The starting design is a 63-residue minibinder that rests two helices against a CdiI immunity protein domain-containing protein from Bacillaceae.

Target: MDNFKKPEMLKYFMSGYFNQSVSWSDLEGLATDFKEREPKSMVKQLISELKMLQDVLQKGDKETWREIEKYVNEYSMRYLDFEDGPEFINTVLKAIQ

Starting design: MSDEEIEEELRKLEEKIDELSDELLEMLERGADKGDYNAKLEEKRYYYRLYLELKAVYDARQQ

A model of the two together, with the target as the first chain:
Amino acid sequence: MDNFKKPEMLKYFMSGYFNQSVSWSDLEGLATDFKEREPKSMVKQLISELKMLQDVLQKGDKETWREIEKYVNEYSMRYLDFEDGPEFINTVLKAIQ
Amino acid sequence: MSDEEIEEELRKLEEKIDELSDELLEMLERGADKGDYNAKLEEKRYYYRLYLELKAVYDARQQ
Repeated sequence: MDNFKKPEMLKYFMSGYFNQSVSWSDLEGLATDFKEREPKSMVKQLISELKMLQDVLQKGDKETWREIEKYVNEYSMRYLDFEDGPEFINTVLKAIQ
Repeated sequence: MSDEEIEEELRKLEEKIDELSDELLEMLERGADKGDYNAKLEEKRYYYRLYLELKAVYDARQQ
């Protein structure tokens, strides 16, 4: 049984950027805003956390995904389904890498 | 600062973030001015960054 490392920076991104007030069409722009507005150390941490989530998706680990999703969306009022994970991660990584 | 003092400050910042989150939801529901909404969101980001900085200090002390 593996415990995931809590993705604190993704939680901040969901709360401050990709929350319930915006749509999926805004995601790339919001990720770009995050990269431009936040310290490079925070951008680097978000990249690391998203790569961990890519591994969760590759393994098909829906249980870990659900635990992460509940954690990162505490203040965002959004739901990020496992099936939407690849689009979410790829869009954000493309914008901030 | 003691671990207990840091924990109390983290708790206060979490409460502030939660309060701002509730206010943003209320503003969205009533259709508040977009400029007012964005200003409040910037305030939330500010406190959240303070929280993240202090949390990093706290986590380093636990290692």

All structures and effects on binding here are computed, so they are plausible estimates rather than measurements.

The binder's second helix supplies most of the interface. Its Leu41, Lys44, Arg45, Tyr48 and Leu52 lie along the target helix spanning Met9 to Tyr17, while its Glu42, Arg49 and Lys55 form salt bridges with target Arg37, Glu38 and Glu8, respectively. From the first helix, Ile17 meets target Tyr75, and Leu28 meets a target loop.

## Candidate 1: Leu28→Val/Leu41→Arg

Binder Leu28 touches target Gln20 and Ser21, and Leu41 covers target Gly16. Is binding lower or higher after these substitutions?

Prediction: Much lower. No reliable pose emerges, and the starting design stays. Arginine may be hard to accommodate against Gly16, but its effect cannot be separated from the valine's.

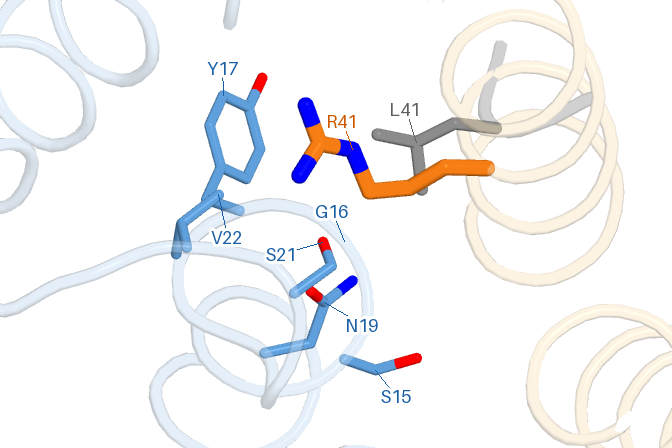
Leu41→Arg near target Gly16, Tyr17 and Asn19, with the old side chain gray, the new one orange and target residues blue. Dashes in these pictures mark polar contacts in a single prediction; some don't hold up in repeat predictions, and the text doesn't count them.

## Candidate 2: Leu28→Ile/Glu29→Arg

Binder Leu28 lies against target Gln20 and Ser21, while its neighbour Glu29 has no lasting target contact. What is the effect on binding?

Prediction: Neutral, so neither substitution is kept. Ile28 still touches Gln20, and Arg29 finds no steady partner. This edge of the interface seems to tolerate a similar hydrophobic side chain.

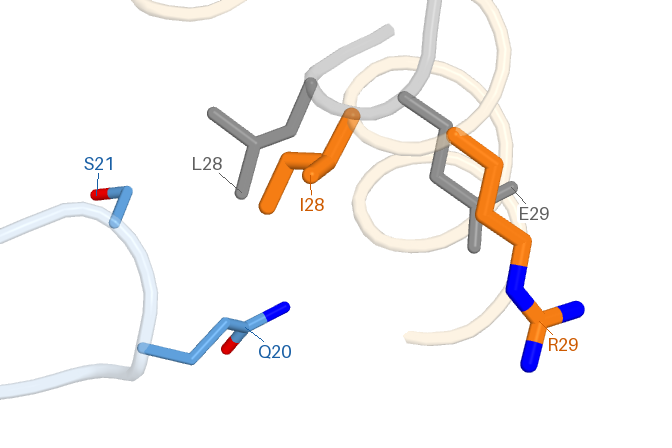
Leu28→Ile/Glu29→Arg with target Gln20 and Ser21.

## Candidate 3: Ser21→Ala

The binder's own Ser21, on the first helix, grazes target Tyr75. Is alanine a favourable change?

Prediction: No, unfavourable, and it is dropped. Ala21 also grazes Tyr75, binder Leu25 meets target Met77, and binder Asp18 comes close to target Glu74. Repulsion between those acids, or loss of the hydroxyl, may contribute.

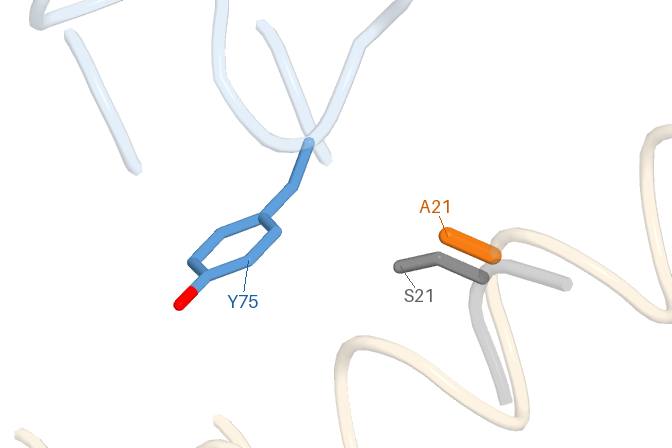
Ser21→Ala beside target Tyr75.

## Candidate 4: Arg49→Pro

Binder Arg49 forms a salt bridge with target Glu38. What does proline here do to affinity?

Prediction: Reduces it, so arginine stays. Pro49 touches target Met42, the salt bridge disappears, and the binder shifts, losing contacts with target Ser21. Besides removing the charge, proline probably distorts the second helix.

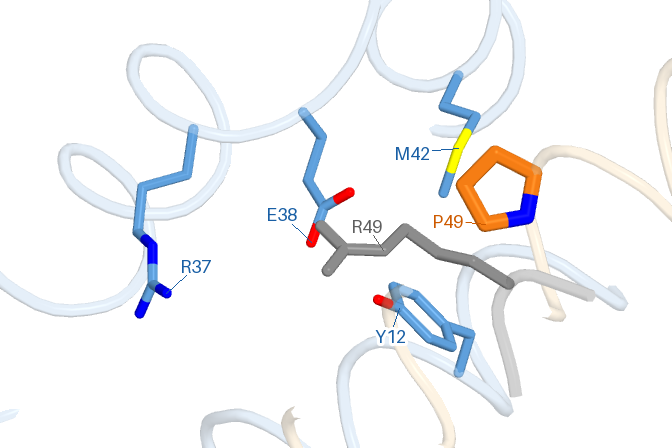
Arg49→Pro with target Tyr12, Arg37, Glu38 and Met42.

## Candidate 5: Asp18→Lys

Asp18, on the binder's first helix, only brushes target Tyr75. Does lysine weaken binding?

Prediction: No, it strengthens it, and this becomes the best design so far. Lys18 rests against Tyr75, although binder Tyr48 loses contact with that ring. The longer side chain probably reaches it better, and a positive charge may suit nearby target Glu74.

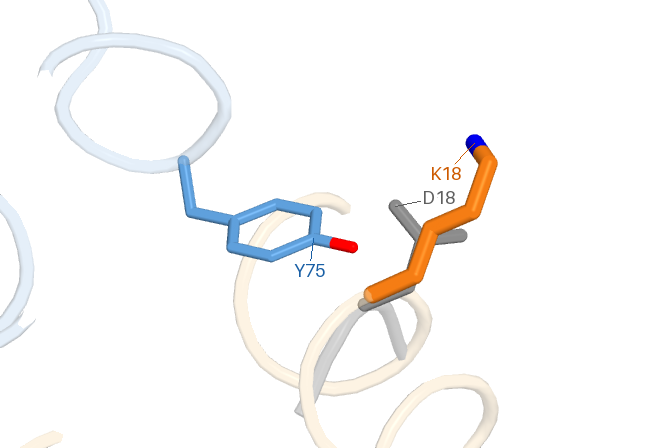
Asp18→Lys beside target Tyr75.

## Candidate 6: Arg49→Asp

In the best design so far, binder Arg49 pairs with target Glu38 and hydrogen-bonds to target Tyr12. Does aspartate reduce affinity?

Prediction: Yes, affinity seems to fall sharply, and arginine stays. No dependable pose is found. Aspartate likely replaces attraction to Glu38 with repulsion.

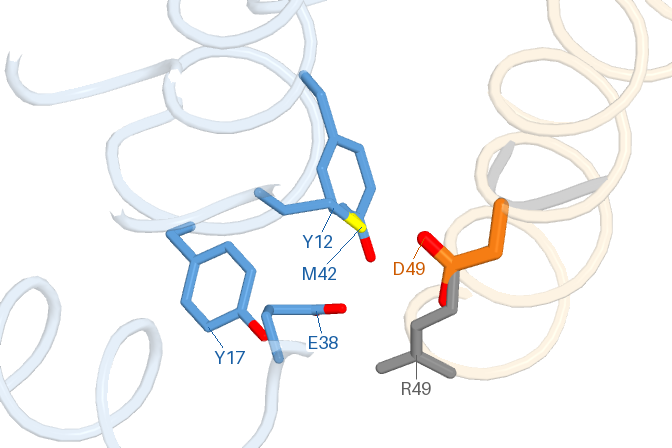
Arg49→Asp laid onto the earlier design's pose, with target Tyr12 and Glu38.

## Candidate 7: Tyr48→Ala/Leu52→Met

Binder Tyr48 lies against target Lys11, Tyr12 and Ser15, and Leu52 against target Met9 and Tyr12. Is binding lower or higher with both replaced?

Prediction: Much lower, and the pair is discarded. The binder cannot be placed with confidence. Removing the ring plausibly leaves a gap, though methionine may share the blame.

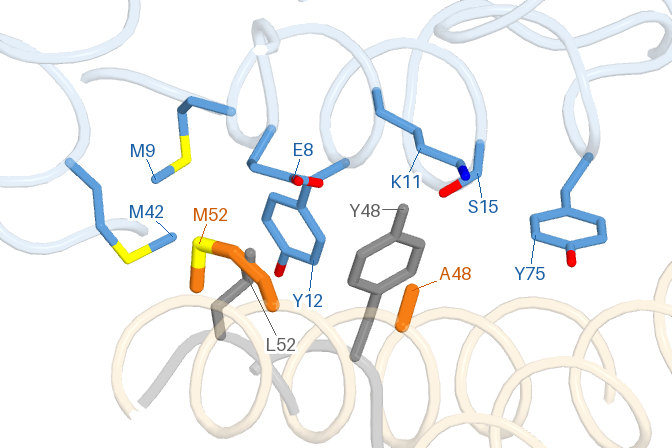
Tyr48→Ala/Leu52→Met with target Met9, Lys11, Tyr12 and Ser15.

## Candidate 8: Tyr48→Gln

Here binder Tyr48 changes alone, giving up the ring that meets target Lys11, Tyr12 and Ser15. What is the effect on binding?

Prediction: Strongly negative, so tyrosine stays. Gln48 touches Tyr12 and hydrogen-bonds to Ser15, but loses Lys11. The hydrogen bond apparently cannot make up for a broad aromatic surface.

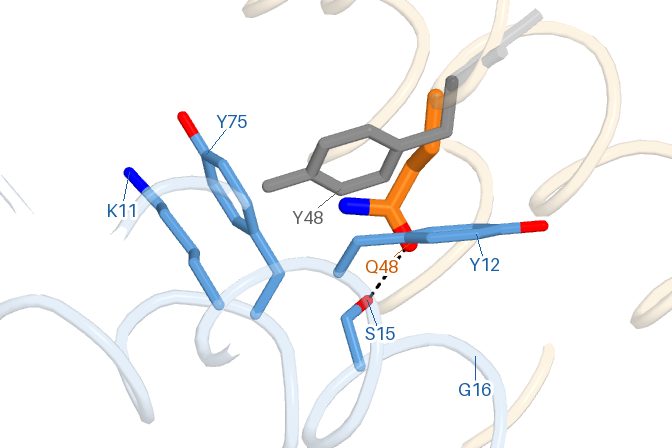
Tyr48→Gln with target Lys11, Tyr12 and Ser15.

## Candidate 9: Leu52→Arg

Binder Leu52 sits against target Met9 and Tyr12. Is arginine a favourable replacement?

Prediction: No, highly unfavourable, and leucine is retained. No convincing pose remains. This largely nonpolar patch is probably a poor place to bury a long, charged side chain.

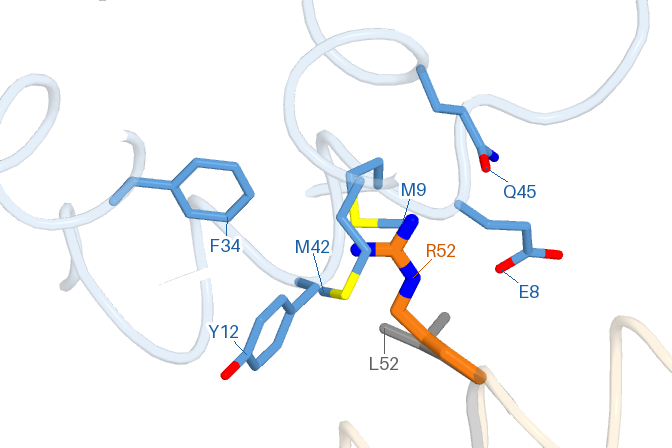
Leu52→Arg laid onto the earlier design's pose, with target Met9, Tyr12, Phe34 and Met42.

## Candidate 10: Ser21→Ile

In the best design so far, binder Ser21 sits snugly against target Tyr75. What does isoleucine do to affinity?

Prediction: Reduces it greatly, so serine stays. The binder's placement becomes uncertain. A bulky, branched side chain may not fit between the first helix and Tyr75.

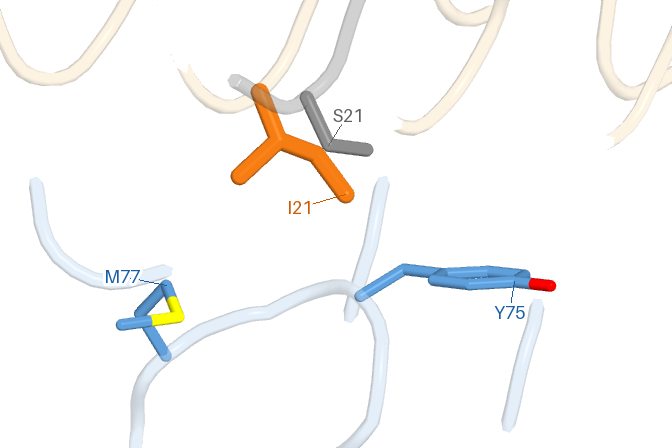
Ser21→Ile with target Tyr75 and Met77.

## Candidate 11: Tyr48→His/Arg49→Ala

Binder Tyr48 contacts target Lys11, Tyr12 and Ser15, while Arg49 engages target Tyr12 and Glu38. Do these substitutions weaken binding?

Prediction: Yes, severely, and neither is kept. There is no trustworthy pose to inspect. The smaller ring and the missing charge could both matter, as other substitutions at each position suggest.

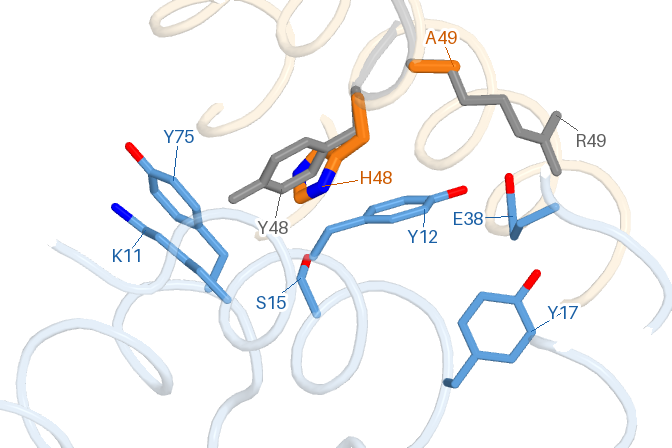
Tyr48→His/Arg49→Ala laid onto the earlier design's pose, with target Tyr12, Ser15 and Glu38.

## Candidate 12: Arg45→Ser

Binder Arg45 stretches across target Tyr12, Gly16 and Tyr17 and hydrogen-bonds to the Gly16 backbone, close to the like charge of target Arg37. Does serine reduce affinity?

Prediction: Yes, affinity seems to drop steeply, and arginine stays. Ser45 makes no steady contact, and binder Leu41, Glu42 and Lys44 also lose interactions, despite gains elsewhere. Serine is probably too short to anchor this part of the helix.

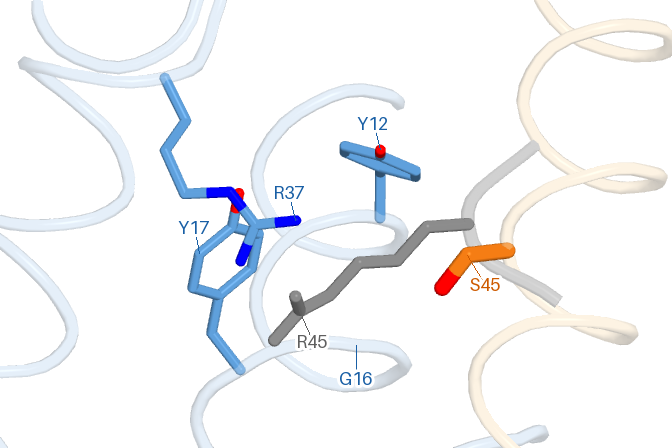
Arg45→Ser with target Tyr12, Gly16, Tyr17 and Arg37.

## Candidate 13: Lys18→Glu/Ser21→Ala

Binder Lys18 and Ser21 both lean on target Tyr75. Is binding lower or higher after these substitutions?

Prediction: Lower, so both are set aside. The new residues still touch Tyr75, but binder Arg45 loses contact with target Tyr12. Glu18 may repel target Glu74, although Ser21→Ala was unfavourable alone and could account for the decline.

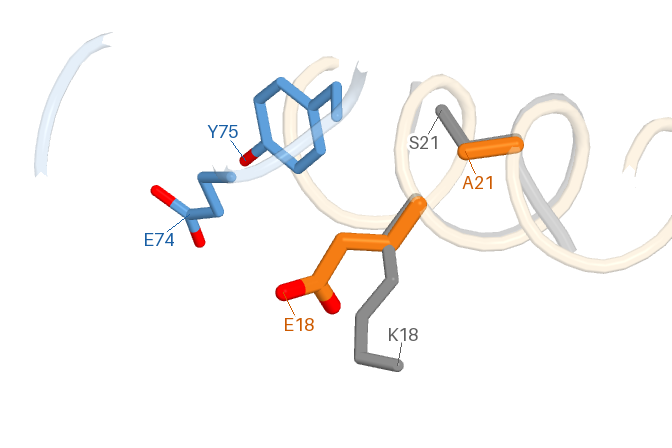
Lys18→Glu/Ser21→Ala with target Glu74 and Tyr75.

## Candidate 14: Leu25→Asn

Leu25, on the binder's first helix, contacts target Met77. What is asparagine's effect on binding?

Prediction: Positive. Asn25 joins Lys18 in the best design so far. It leaves Met77 and just reaches target Gln20, while binder Leu52 gains contact with target Glu8. A polar side chain may suit the neighbouring loop, but these contacts do not clearly explain the gain.

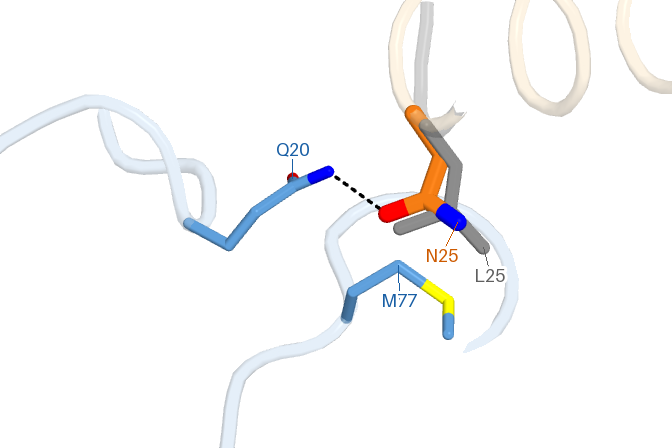
Leu25→Asn with target Gln20 and Met77.

## Candidate 15: Arg45→Phe

Binder Arg45 still covers target Tyr12, Gly16 and Tyr17, hydrogen-bonding to the Gly16 backbone near target Arg37. Is phenylalanine a favourable change?

Prediction: No, very unfavourable, and arginine remains. Phe45 covers the same residues but cannot make the hydrogen bond, and binder Leu41 loses Gly16. As with serine, escaping the like charge does not pay, suggesting that this position needs both reach and a hydrogen-bond donor.

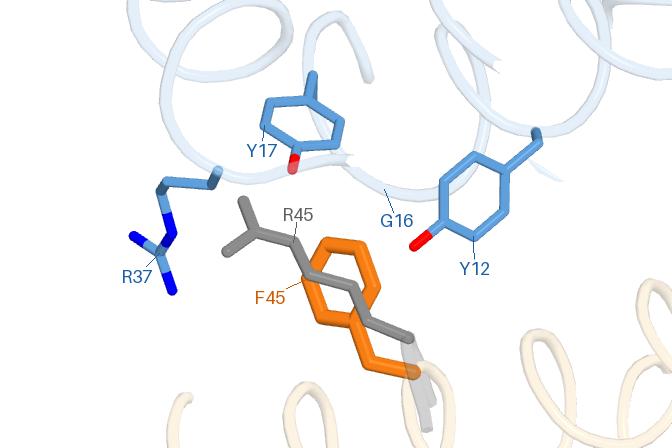
Arg45→Phe with target Tyr12, Gly16, Tyr17 and Arg37.

## Candidate 16: Leu28→Tyr/Arg49→Met

Binder Leu28 touches target Gln20 and Ser21, while Arg49 engages target Tyr12 and Glu38, near target Arg37. What does replacing both do to affinity?

Prediction: Reduces it, and neither is carried forward. Tyr28 keeps the loop contacts, and Met49 lies against target Tyr12 and Met42 without a salt bridge. Binder Arg45 loses target Gly16, and Lys18 loses target Tyr75. The missing salt bridge is a plausible cause, but Tyr28 may contribute.

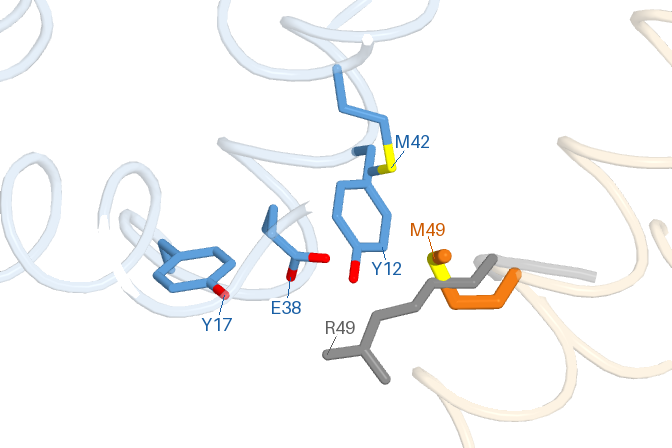
Arg49→Met with target Tyr12, Tyr17, Glu38 and Met42.

## Candidate 17: Lys44→Phe/Lys55→Leu

Binder Lys44 touches target Ser15, hydrogen-bonding to its side chain and to the backbones of Ser15 and target Tyr75. Binder Lys55 now only skims target Glu8. Do these substitutions weaken binding?

Prediction: No, they strengthen it greatly, and both are kept. Phe44 lies over target Ser15 and Gly16, Leu55 rests against Glu8, and binder Tyr48 trades Ser15 for Tyr75. Added nonpolar packing may outweigh the lost hydrogen bonds, though neither substitution can be credited alone.

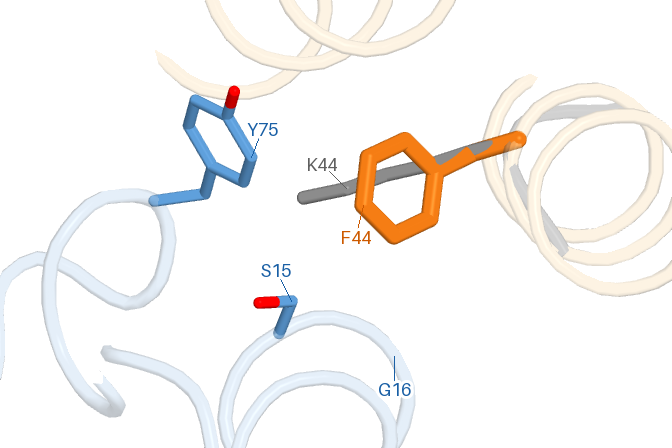
Lys44→Phe with target Ser15, Gly16 and Tyr75.

## The overall best design

Candidate 17 ranks highest, with predicted binding far better than the starting design's. It carries Asp18→Lys/Leu25→Asn/Lys44→Phe/Lys55→Leu, and its interface is modelled with confidence.

Final design: MSDEEIEEELRKLEEKIKELSDELNEMLERGADKGDYNAKLEEFRYYYRLYLELLAVYDARQQ

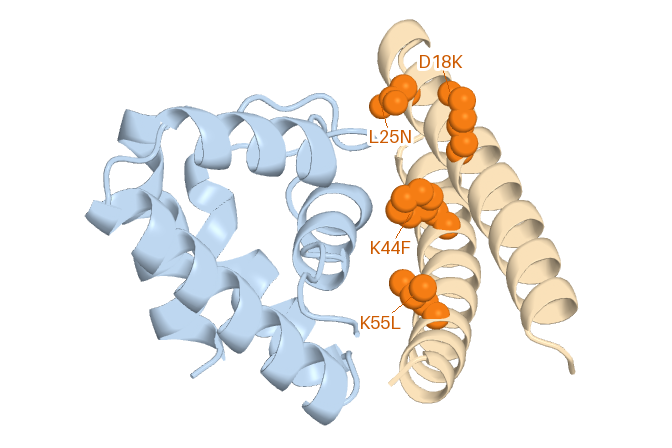
The whole final complex, with the target pale blue, the binder pale orange and side chains that differ from the start as orange spheres.

## What this target wants from a binder

The predictions favour a second helix that covers target Tyr12, Ser15 and Gly16. On the binder, that means arginine at 45 to reach the Gly16 backbone, tyrosine at 48 against Tyr12, arginine at 49 to pair with target Glu38, and leucine at 52 against target Met9 and Met42. Hydrophobic Phe44 and Leu55 are favoured as a pair.

On the binder's first helix, the predictions favour lysine at 18 and a small serine at 21 beside target Tyr75, plus a polar asparagine at 25, which hydrogen-bonds to target Gln20 in the final model. Positions 28 and 29 appear more tolerant.

The substitutions expected to harm binding are those that remove the charge at 49, shrink the side chain at 48, take away the long donor at 45, add bulk at 21, or put arginine at 52 and possibly 41.